Scientist: This site mixes aromatic and aliphatic side chains with charged groups and open loop backbone, so a binder has to cover greasy surface without stranding polar atoms. The target is a peptidoglycan-associated protein/histidine kinase response regulator-like protein, or one domain of it.

Target: MTHRKSYTISDFYQFYLSNIERDTVYDIDYKVYRQIIEDYFKFIADQVIEHSREFKLPCRLGNLSIVKRRPKNFDNKSLRIDYHESAIQGKAVYFINEHSNFFKFRFLWSKKDSLLKNKTRYQFVATRANKRRLAQIIKNREHDYVEIK

Starting 65-residue minibinder: MDFLDEFFELDKDEERKKVRKKVAKDFLEKDEDLLDSGYIDEVIKIIGKGLGNLFEPILKKKKKN

Computed backbone of the complex, before any changes:
């Protein structure tokens, strides 16, 4: 049987306590420590989603952002041909999804230059709430994200 | 980490600001010696509470002495 240590936020709190002086303002209760960490990651989520910022993950795990990409094969599998307009232009022209403005949006975990040994073991799947918020931003055209190829 | 300074400036109390900076710095600057699969998995889980879930294909990824 293998031994795998399972770290919790409480273990991170113990690591924190080992690095501070007792009887200082830094000597905080676990509840306060936990709230700070939770507030911090809520803020990061807001910056990534609401402001299109890129977050450098701790431990050199890479970077997390939201990006958009124009579909490579929008001409034959995911789009319907506009035959009228195609005839006018002399080339294939496609009907395009009005809500997405011709782009596919996704959360991107860039693992380039990361310390991960097995980069394919992990993938990022946004929470249901964050996915819903992203869809709302796109639908309402509240703001935009970085385009990639 | 430029937008992280914005996070700290949301707090009006200078002492709380210092504490939040210390906590965040300690969390973000963990030594590479803690990068075994168990630590990485939990860091990913903590990040997931704010941003998303990360799938772990195997419950135990490596042996630990």
């Amino acid at each position: 049987m293998t031994h795998r240590k399972s770290y919790t936020i409480s273990d991170f709190y113990q690591f924190y306590l080992s690095n501070i002086e007792r009887d200082t303002v830094y000597d905080i209760d676990y509840k306060v420590y936990r709230q700070i960490i939770e507030d911090y990651f809520k803020f990061i989520a807001d910056q990534v989603i609401e402001h299109s910022r890129e977050f450098k993950l701790p431990c050199r795990l890479g970077n997390l952002s939201i990006v958009k990409r124009r579909p490579k094969n929008f001409d034959n599998k995911s789009l319907r041909i506009d035959y009228h307009e195609s005839a006018i232009q002399g080339k294939a022209v496609y009907f395009i999804n009005e809500h997405s403005n011709f782009f596919k949006f996704r959360f991107l975990w860039s693992k380039k230059d990361s310390l991960l040994k097995n980069k394919t073991r992990y993938q990022f799947v946004a929470t249901r709430a964050n996915k819903r918020r992203l869809a709302q931003i796109i639908k309402n055209r509240e703001h935009d994200y970085v385009e990639i190829k | 980490m430029d937008f992280l300074d914005e996070f700290f400036e949301l707090d009006k109390d200078e002492e709380r600001k210092k504490v939040r900076k210390k906590v965040a710095k300690d969390f973000l600057e963990k030594d590479e010696d803690l990068l075994d699969s168990g630590y990485i998995d939990e860091v990913i889980k903590i990040i997931g509470k704010g941003l998303g879930n990360l799938f772990e294909p195997i419950l135990k990824k490596k042996k630990k002495n």

Colleague: All the structures and binding outcomes here are computed, and none is measured. Each mutant is compared with the parent sequence, the best design so far. Edited residues are the binder's, and their contact partners are the target's.

Scientist: Take Glu6→Trp/Leu51→Met/Lys60→Asp. Glu6 touches target Phe43 and forms a salt bridge with Arg53, Leu51 meets Ile44, and Lys60 has no steady partner. How well does this mutant bind?

Colleague: Less well than before, the predictions suggest. Trp6 touches Phe43 and Gln47, Met51 reaches Phe41, Ile44, Ala45 and Leu64, and Asp60 stays free. Losing the salt bridge may outweigh the added packing, but no edit is isolated.

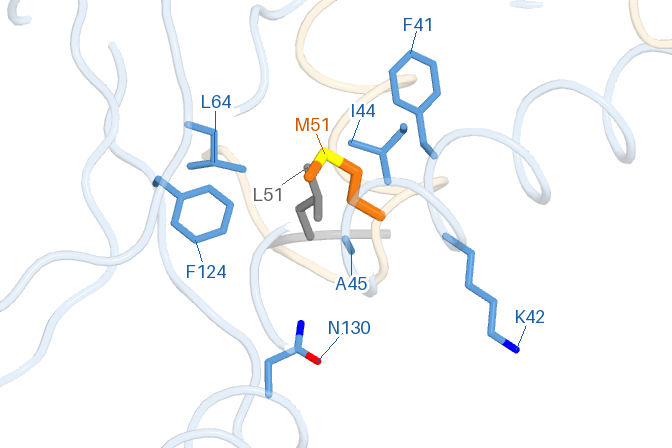
Leu51→Met near target Phe41, Ile44, Ala45 and Leu64, with the old side chain gray, the new one orange and target residues blue. The close-ups each come from a single predicted structure, whose polar contacts are dashed; only those that persist from model to model count as bonds in the text.

Scientist: In the binder's loops, Lys30 rests on target Phe15, while Leu54 and Phe55 only graze the stretch from Tyr122 to Val125. Is Lys30→Met/Leu54→Ser/Phe55→His an upgrade?

Colleague: Yes, a predicted upgrade, and it becomes the parent sequence. Met30 covers Phe12 and Phe15, His55 meets Val125, and Ser54 touches Thr127 and hydrogen-bonds to Val125's backbone through both backbone and side chain. Pairing with that target loop plausibly helps, though the edits share the credit.

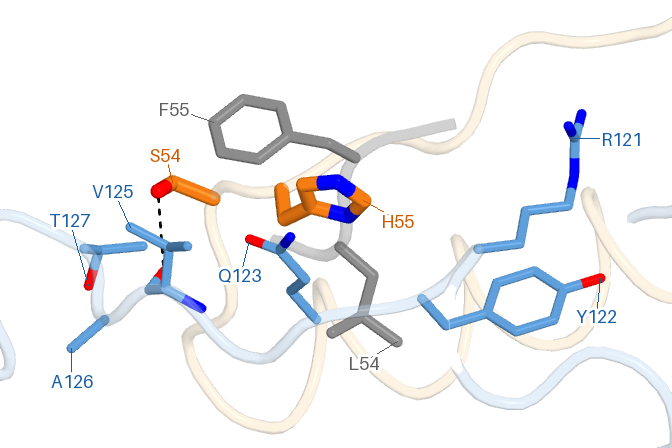
Leu54→Ser/Phe55→His near target Val125 and Thr127, with the old binder laid onto the new pose.

Scientist: Glu15 touches target Val25. Leu51 now sits against Phe41, Ile44 and Phe124, its backbone bonded to Asn130. Is the interaction likely to be reinforced by Glu15→Phe/Leu51→Tyr?

Colleague: No, it is predicted to be severely undermined. No reliable bound arrangement emerges, so there are no contacts to interpret. Tyrosine may be too bulky for leucine's niche, but either edit could be responsible.

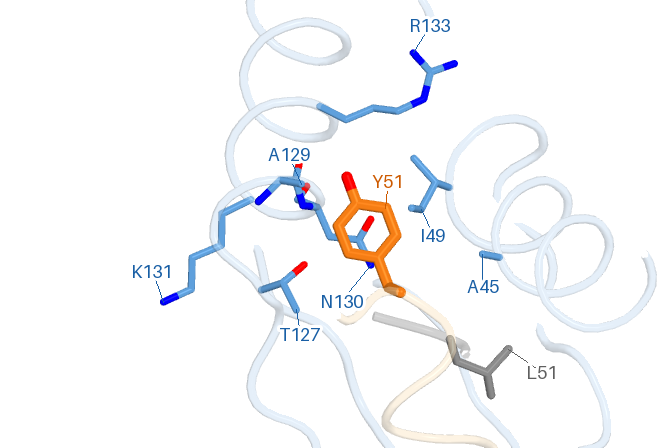
Leu51→Tyr laid onto the earlier pose, near target Ala45, Ile49 and Asn130.

Scientist: Phe7 lies against target Asp39, Tyr40 and Phe43, Glu15 against Val25, and Asp26 against Phe15 and Tyr16, with a hydrogen bond to Asn19. Phe7→Met/Glu15→Arg/Asp26→Val: keep or toss, binding-wise?

Colleague: Either. Modelled binding is about the same, so the parent sequence stays. All three replacements keep their neighbors, though Val26 touches Asn19 without a hydrogen bond. These positions seem tolerant.

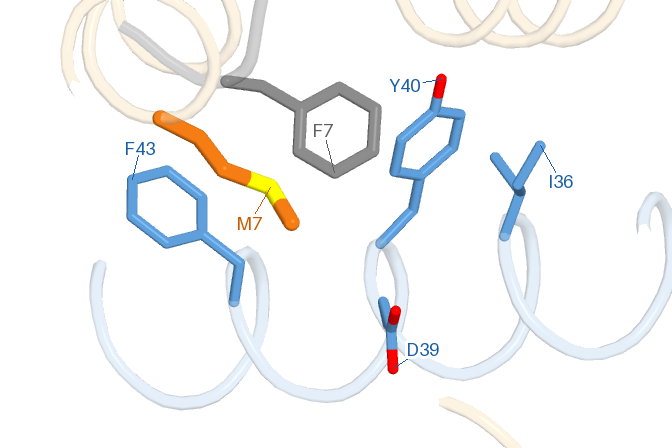
Phe7→Met beside target Asp39, Tyr40 and Phe43.

Scientist: Loop residue Glu56 has no lasting contact. After Glu56→Phe, how well does the binder bind?

Colleague: About as well as before, by prediction, and the edit is left behind. Phe56 only brushes target Tyr122, probably burying too little surface to matter.

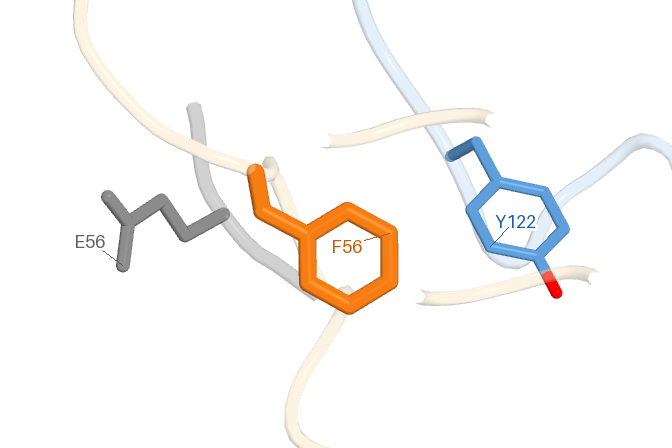
Glu56→Phe beside target Tyr122.

Scientist: Val23, in the second helix, nestles among target Tyr16, Tyr33, Ile36 and Ile37, and loop residue Pro57 touches Tyr122. Is Val23→Ser/Pro57→Gln an upgrade?

Colleague: No, a large predicted downgrade, with no dependable placement of the binder. A small hydroxyl side chain probably suits that hydrophobic cluster poorly, although losing proline's rigidity could also contribute.

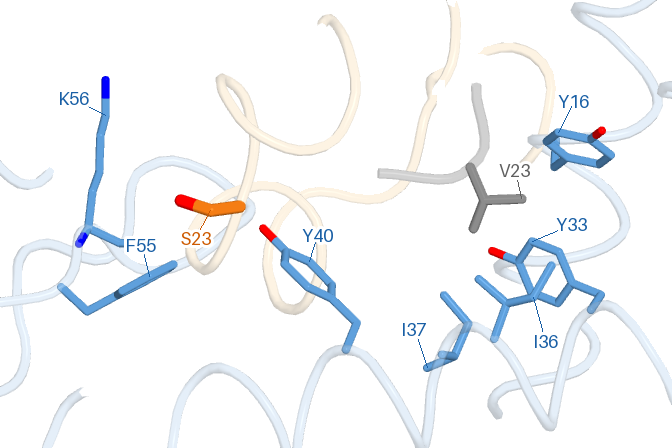
Val23→Ser laid onto the earlier pose, among target Tyr16, Tyr33, Ile36 and Ile37.

Scientist: Arg20 touches target Ile36 and pairs with Asp39. Asp41 pairs with Arg121 and hydrogen-bonds to Tyr122. Asn53 touches Phe124 and bonds to Val125's backbone. Is Arg20→Leu/Asp41→Ser/Asn53→Arg likely to reinforce the interaction?

Colleague: No, the computed interaction is greatly undermined, and the binder shifts. Leu20 retains Ile36, Ser41 scarcely reaches Tyr122, and Arg53 has no steady partner. Removing salt bridges and hydrogen bonds together is the likely cost.

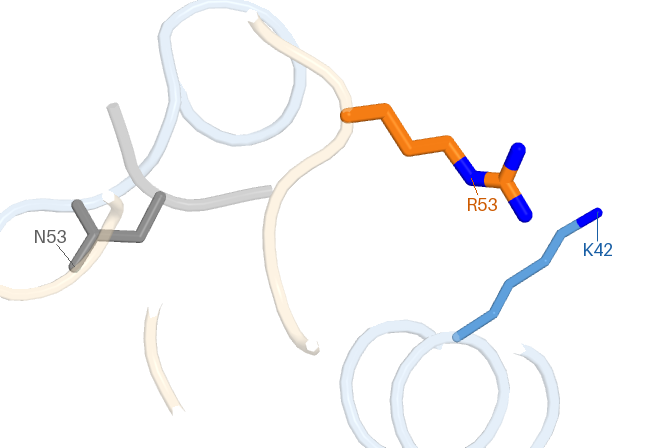
Asn53→Arg with target Lys42, the old binder laid onto the new pose.

Scientist: Arg20 still meets target Ile36 and Asp39, while Ala24, a helical turn along, has no steady contact. Keep or toss Arg20→Lys/Ala24→Val?

Colleague: Keep; predicted binding improves, and this becomes the parent sequence. Lys20 holds Ile36 without the salt bridge, and Val24 reaches Tyr40. Valine may fill a gap beside that ring, though the edits are not separated.

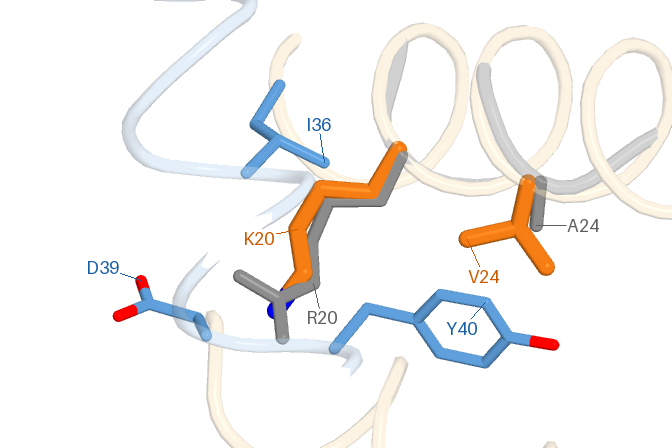
Arg20→Lys/Ala24→Val beside target Ile36, Asp39 and Tyr40.

Scientist: Phe3 leans on target Arg53 and Phe55, and Ser54 bonds to Val125 and touches Thr127. How is binding after Phe3→Glu/Ser54→Leu?

Colleague: It is expected to be weaker. Glu3 keeps only target Phe55, while Leu54 meets Trp109 and Phe124 and loses the hydrogen bonds. Greasy contact may be a poor substitute for those bonds, but removing the binder's ring could matter too.

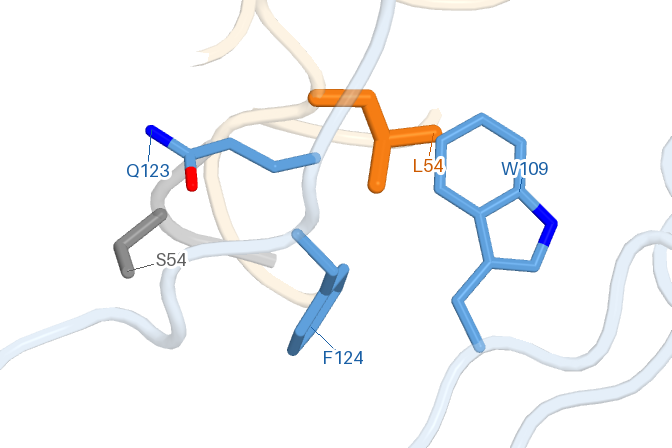
Ser54→Leu near target Trp109 and Phe124, with the old binder laid onto the new pose.

Scientist: Arg16, in the second helix, has no regular partner. Is Arg16→Met an upgrade?

Colleague: No, more of a sidegrade in the predictions, so arginine stays. Met16 just skims target Ile36, apparently too peripheral to help.

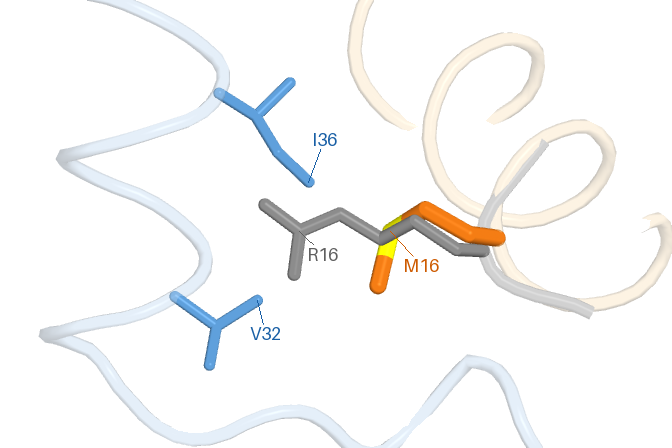
Arg16→Met near target Val32 and Ile36.

Scientist: Phe3 meets target Arg53 and Phe55. In the fourth helix, Glu42 touches Tyr7, and Leu51 contacts Phe41, Ile44, Phe124 and Asn130. Would Phe3→Asn/Glu42→Trp/Leu51→Pro reinforce the interaction?

Colleague: No, it is predicted to undermine it. The binder shifts, with Asn3 keeping only target Phe55, Trp42 reaching Ile9, Phe12 and Phe41, and Pro51 disengaged. Proline lacks an amide hydrogen and may distort the helix, though its share of the loss is uncertain.

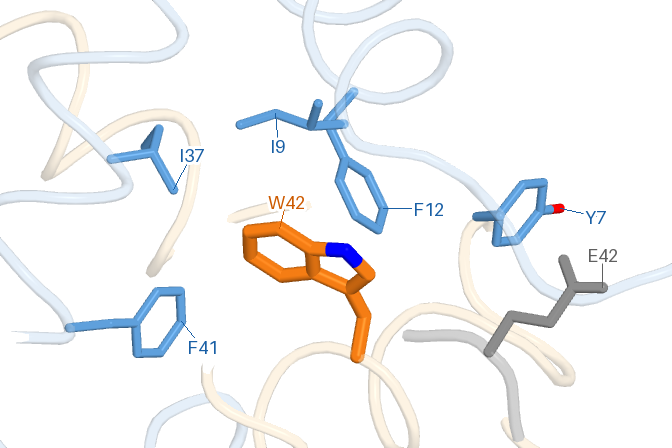
Glu42→Trp near target Ile9, Phe12 and Phe41, with the old binder laid onto the new pose.

Scientist: Asp41 engages target Arg121 and Tyr122. Asn53 bonds to the backbone of Gln123 and Val125, and His55 bonds to Gln123's backbone while touching Tyr122 and Val125. Asp41→Tyr/Asn53→Tyr/His55→Gln: keep or toss?

Colleague: Toss; computed binding worsens. Tyr41 touches Tyr122 without aspartate's polar links, and neither Tyr53 nor Gln55 holds a contact. This target loop seems to reward well-placed polar groups over bulk.

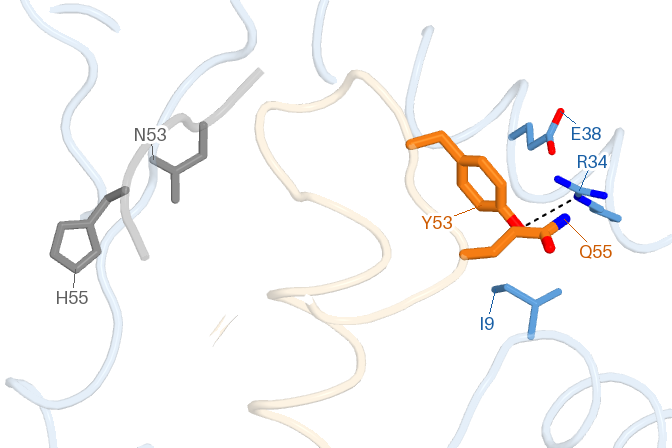
Asn53→Tyr/His55→Gln with target Ile9, Arg34 and Glu38, the old binder laid onto the new pose.

Scientist: Glu15 rests on target Val25. After Glu15→Phe alone, how well does the binder bind?

Colleague: About as well as before, as modelled, so glutamate stays. Phe15 hardly reaches Val25. That points to Leu51→Tyr as the trouble in the earlier pair, although the parent sequence has since changed.

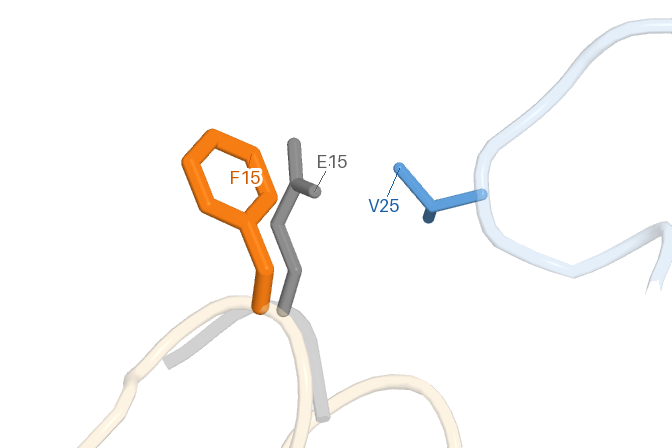
Glu15→Phe beside target Val25.

Scientist: Phe7 covers target Asp39, Tyr40 and Phe43, and Asp26 touches Tyr16. Is Phe7→Leu/Asp26→Gln an upgrade?

Colleague: No, a predicted sidegrade, and it is not carried forward. Leu7 retains Tyr40 and Phe43, and Gln26 retains Tyr16. Together with the methionine mutant, this suggests binder position 7 can do its packing without a ring.

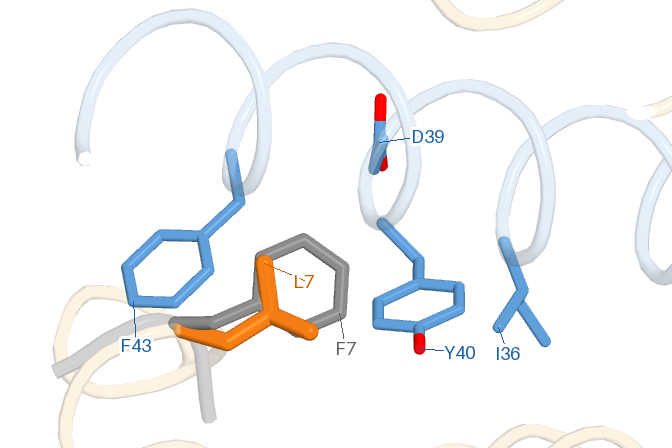
Phe7→Leu beside target Asp39, Tyr40 and Phe43.

Scientist: Val23 sits among target Tyr16, Tyr33, Ile36 and Ile37. Is Val23→Ile likely to reinforce the interaction?

Colleague: Yes, reinforcement is predicted, making this the parent sequence. Ile23 touches Tyr16, Tyr33 and Ile36, while binder Lys22 gains Asn19 and binder Asp26 trades Tyr16 for Phe15. Isoleucine gains no partner itself, so its extra carbon may simply fill the hydrophobic space more snugly.

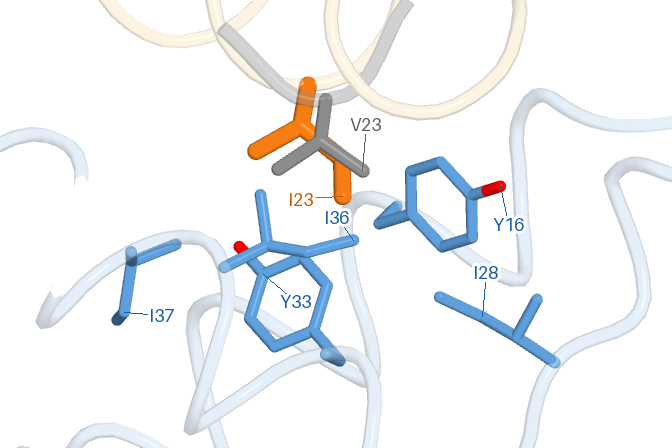
Val23→Ile among target Tyr16, Tyr33, Ile36 and Ile37.

Scientist: Lys45, in the fourth helix, makes no persistent contact. Lys45→Glu: keep or toss?

Colleague: Either. Expected binding is essentially unaffected, and lysine stays. Glu45 also lacks a partner, which probably explains why reversing the charge is tolerated, despite some rearranged contacts elsewhere.

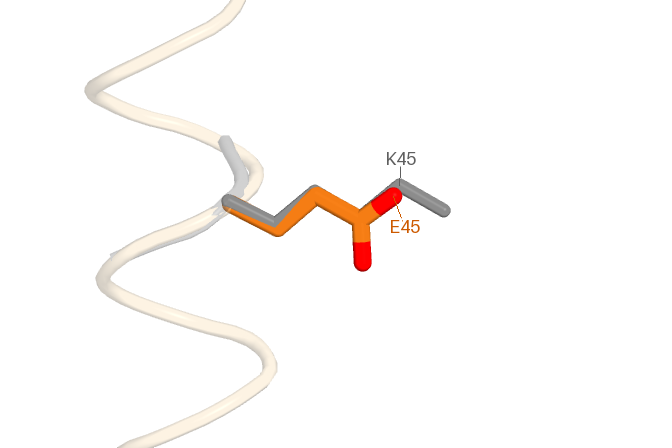
Lys45→Glu, with no target residue close enough to be drawn.

Scientist: Gly50, in the same helix, lightly brushes target Phe41 and Lys42. How well does the binder bind after Gly50→Gln?

Colleague: Far less well, according to the prediction. Gln50 lies against Phe41 and makes a backbone hydrogen bond to Asn130, while distant binder Lys22 loses Asn19 and Ile20. The local contacts don't explain so large a drop. Perhaps making room for a side chain disturbs how the binder sits.

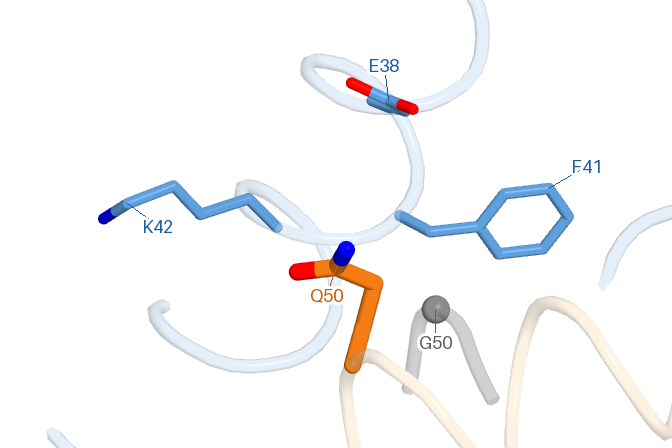
Gly50→Gln near target Glu38, Phe41 and Lys42.

Scientist: Which design comes out best overall?

Colleague: The one carrying Arg20→Lys/Val23→Ile/Ala24→Val/Lys30→Met/Leu54→Ser/Phe55→His. It is predicted to bind far better than the starting design, with a confidently modelled interface.

Final sequence: MDFLDEFFELDKDEERKKVKKKIVKDFLEMDEDLLDSGYIDEVIKIIGKGLGNSHEPILKKKKKN

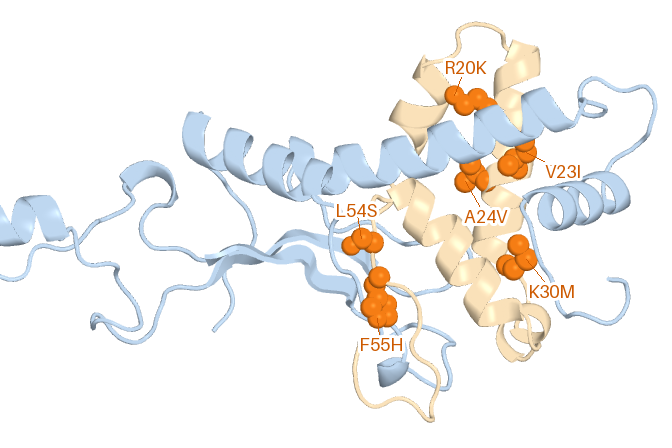
The whole final complex, with the target pale blue, the binder pale orange and side chains that differ from the start as orange spheres.

Scientist: So what does this target want from a binder?

Colleague: The predictions favor a hydrophobic face with a polar edge. On the binder's second helix, that means isoleucine at 23 against target Tyr16, Tyr33 and Ile36, and valine at 24 against Tyr40, accompanied by lysine at 20. Binder Met30 covers target Phe12, and Leu51 fits against Phe41, Ile44 and Phe124, with glycine preferred beside it at 50. Binder Phe27, Val43, Ile44, Ile46 and Ile47 also pack broadly, though no mutant tests them.

Along the target loop from Arg121 to Thr127, the predictions favor binder Asp41 for its salt bridge, Asn53 and Ser54 for hydrogen bonds to the backbone, and His55 alongside. At the binder's other end, Phe3 and Glu6 seem worth keeping against target Arg53. Both of these preferences rest on combined edits.

Binder positions 7, 15, 16, 26, 45 and 56 tolerate the replacements tried, with no predicted gain. Avoid glutamine at 50 and, less certainly, serine at 23, tyrosine or proline at 51, and bulky replacements that sacrifice the polar links at 41, 53 and 54.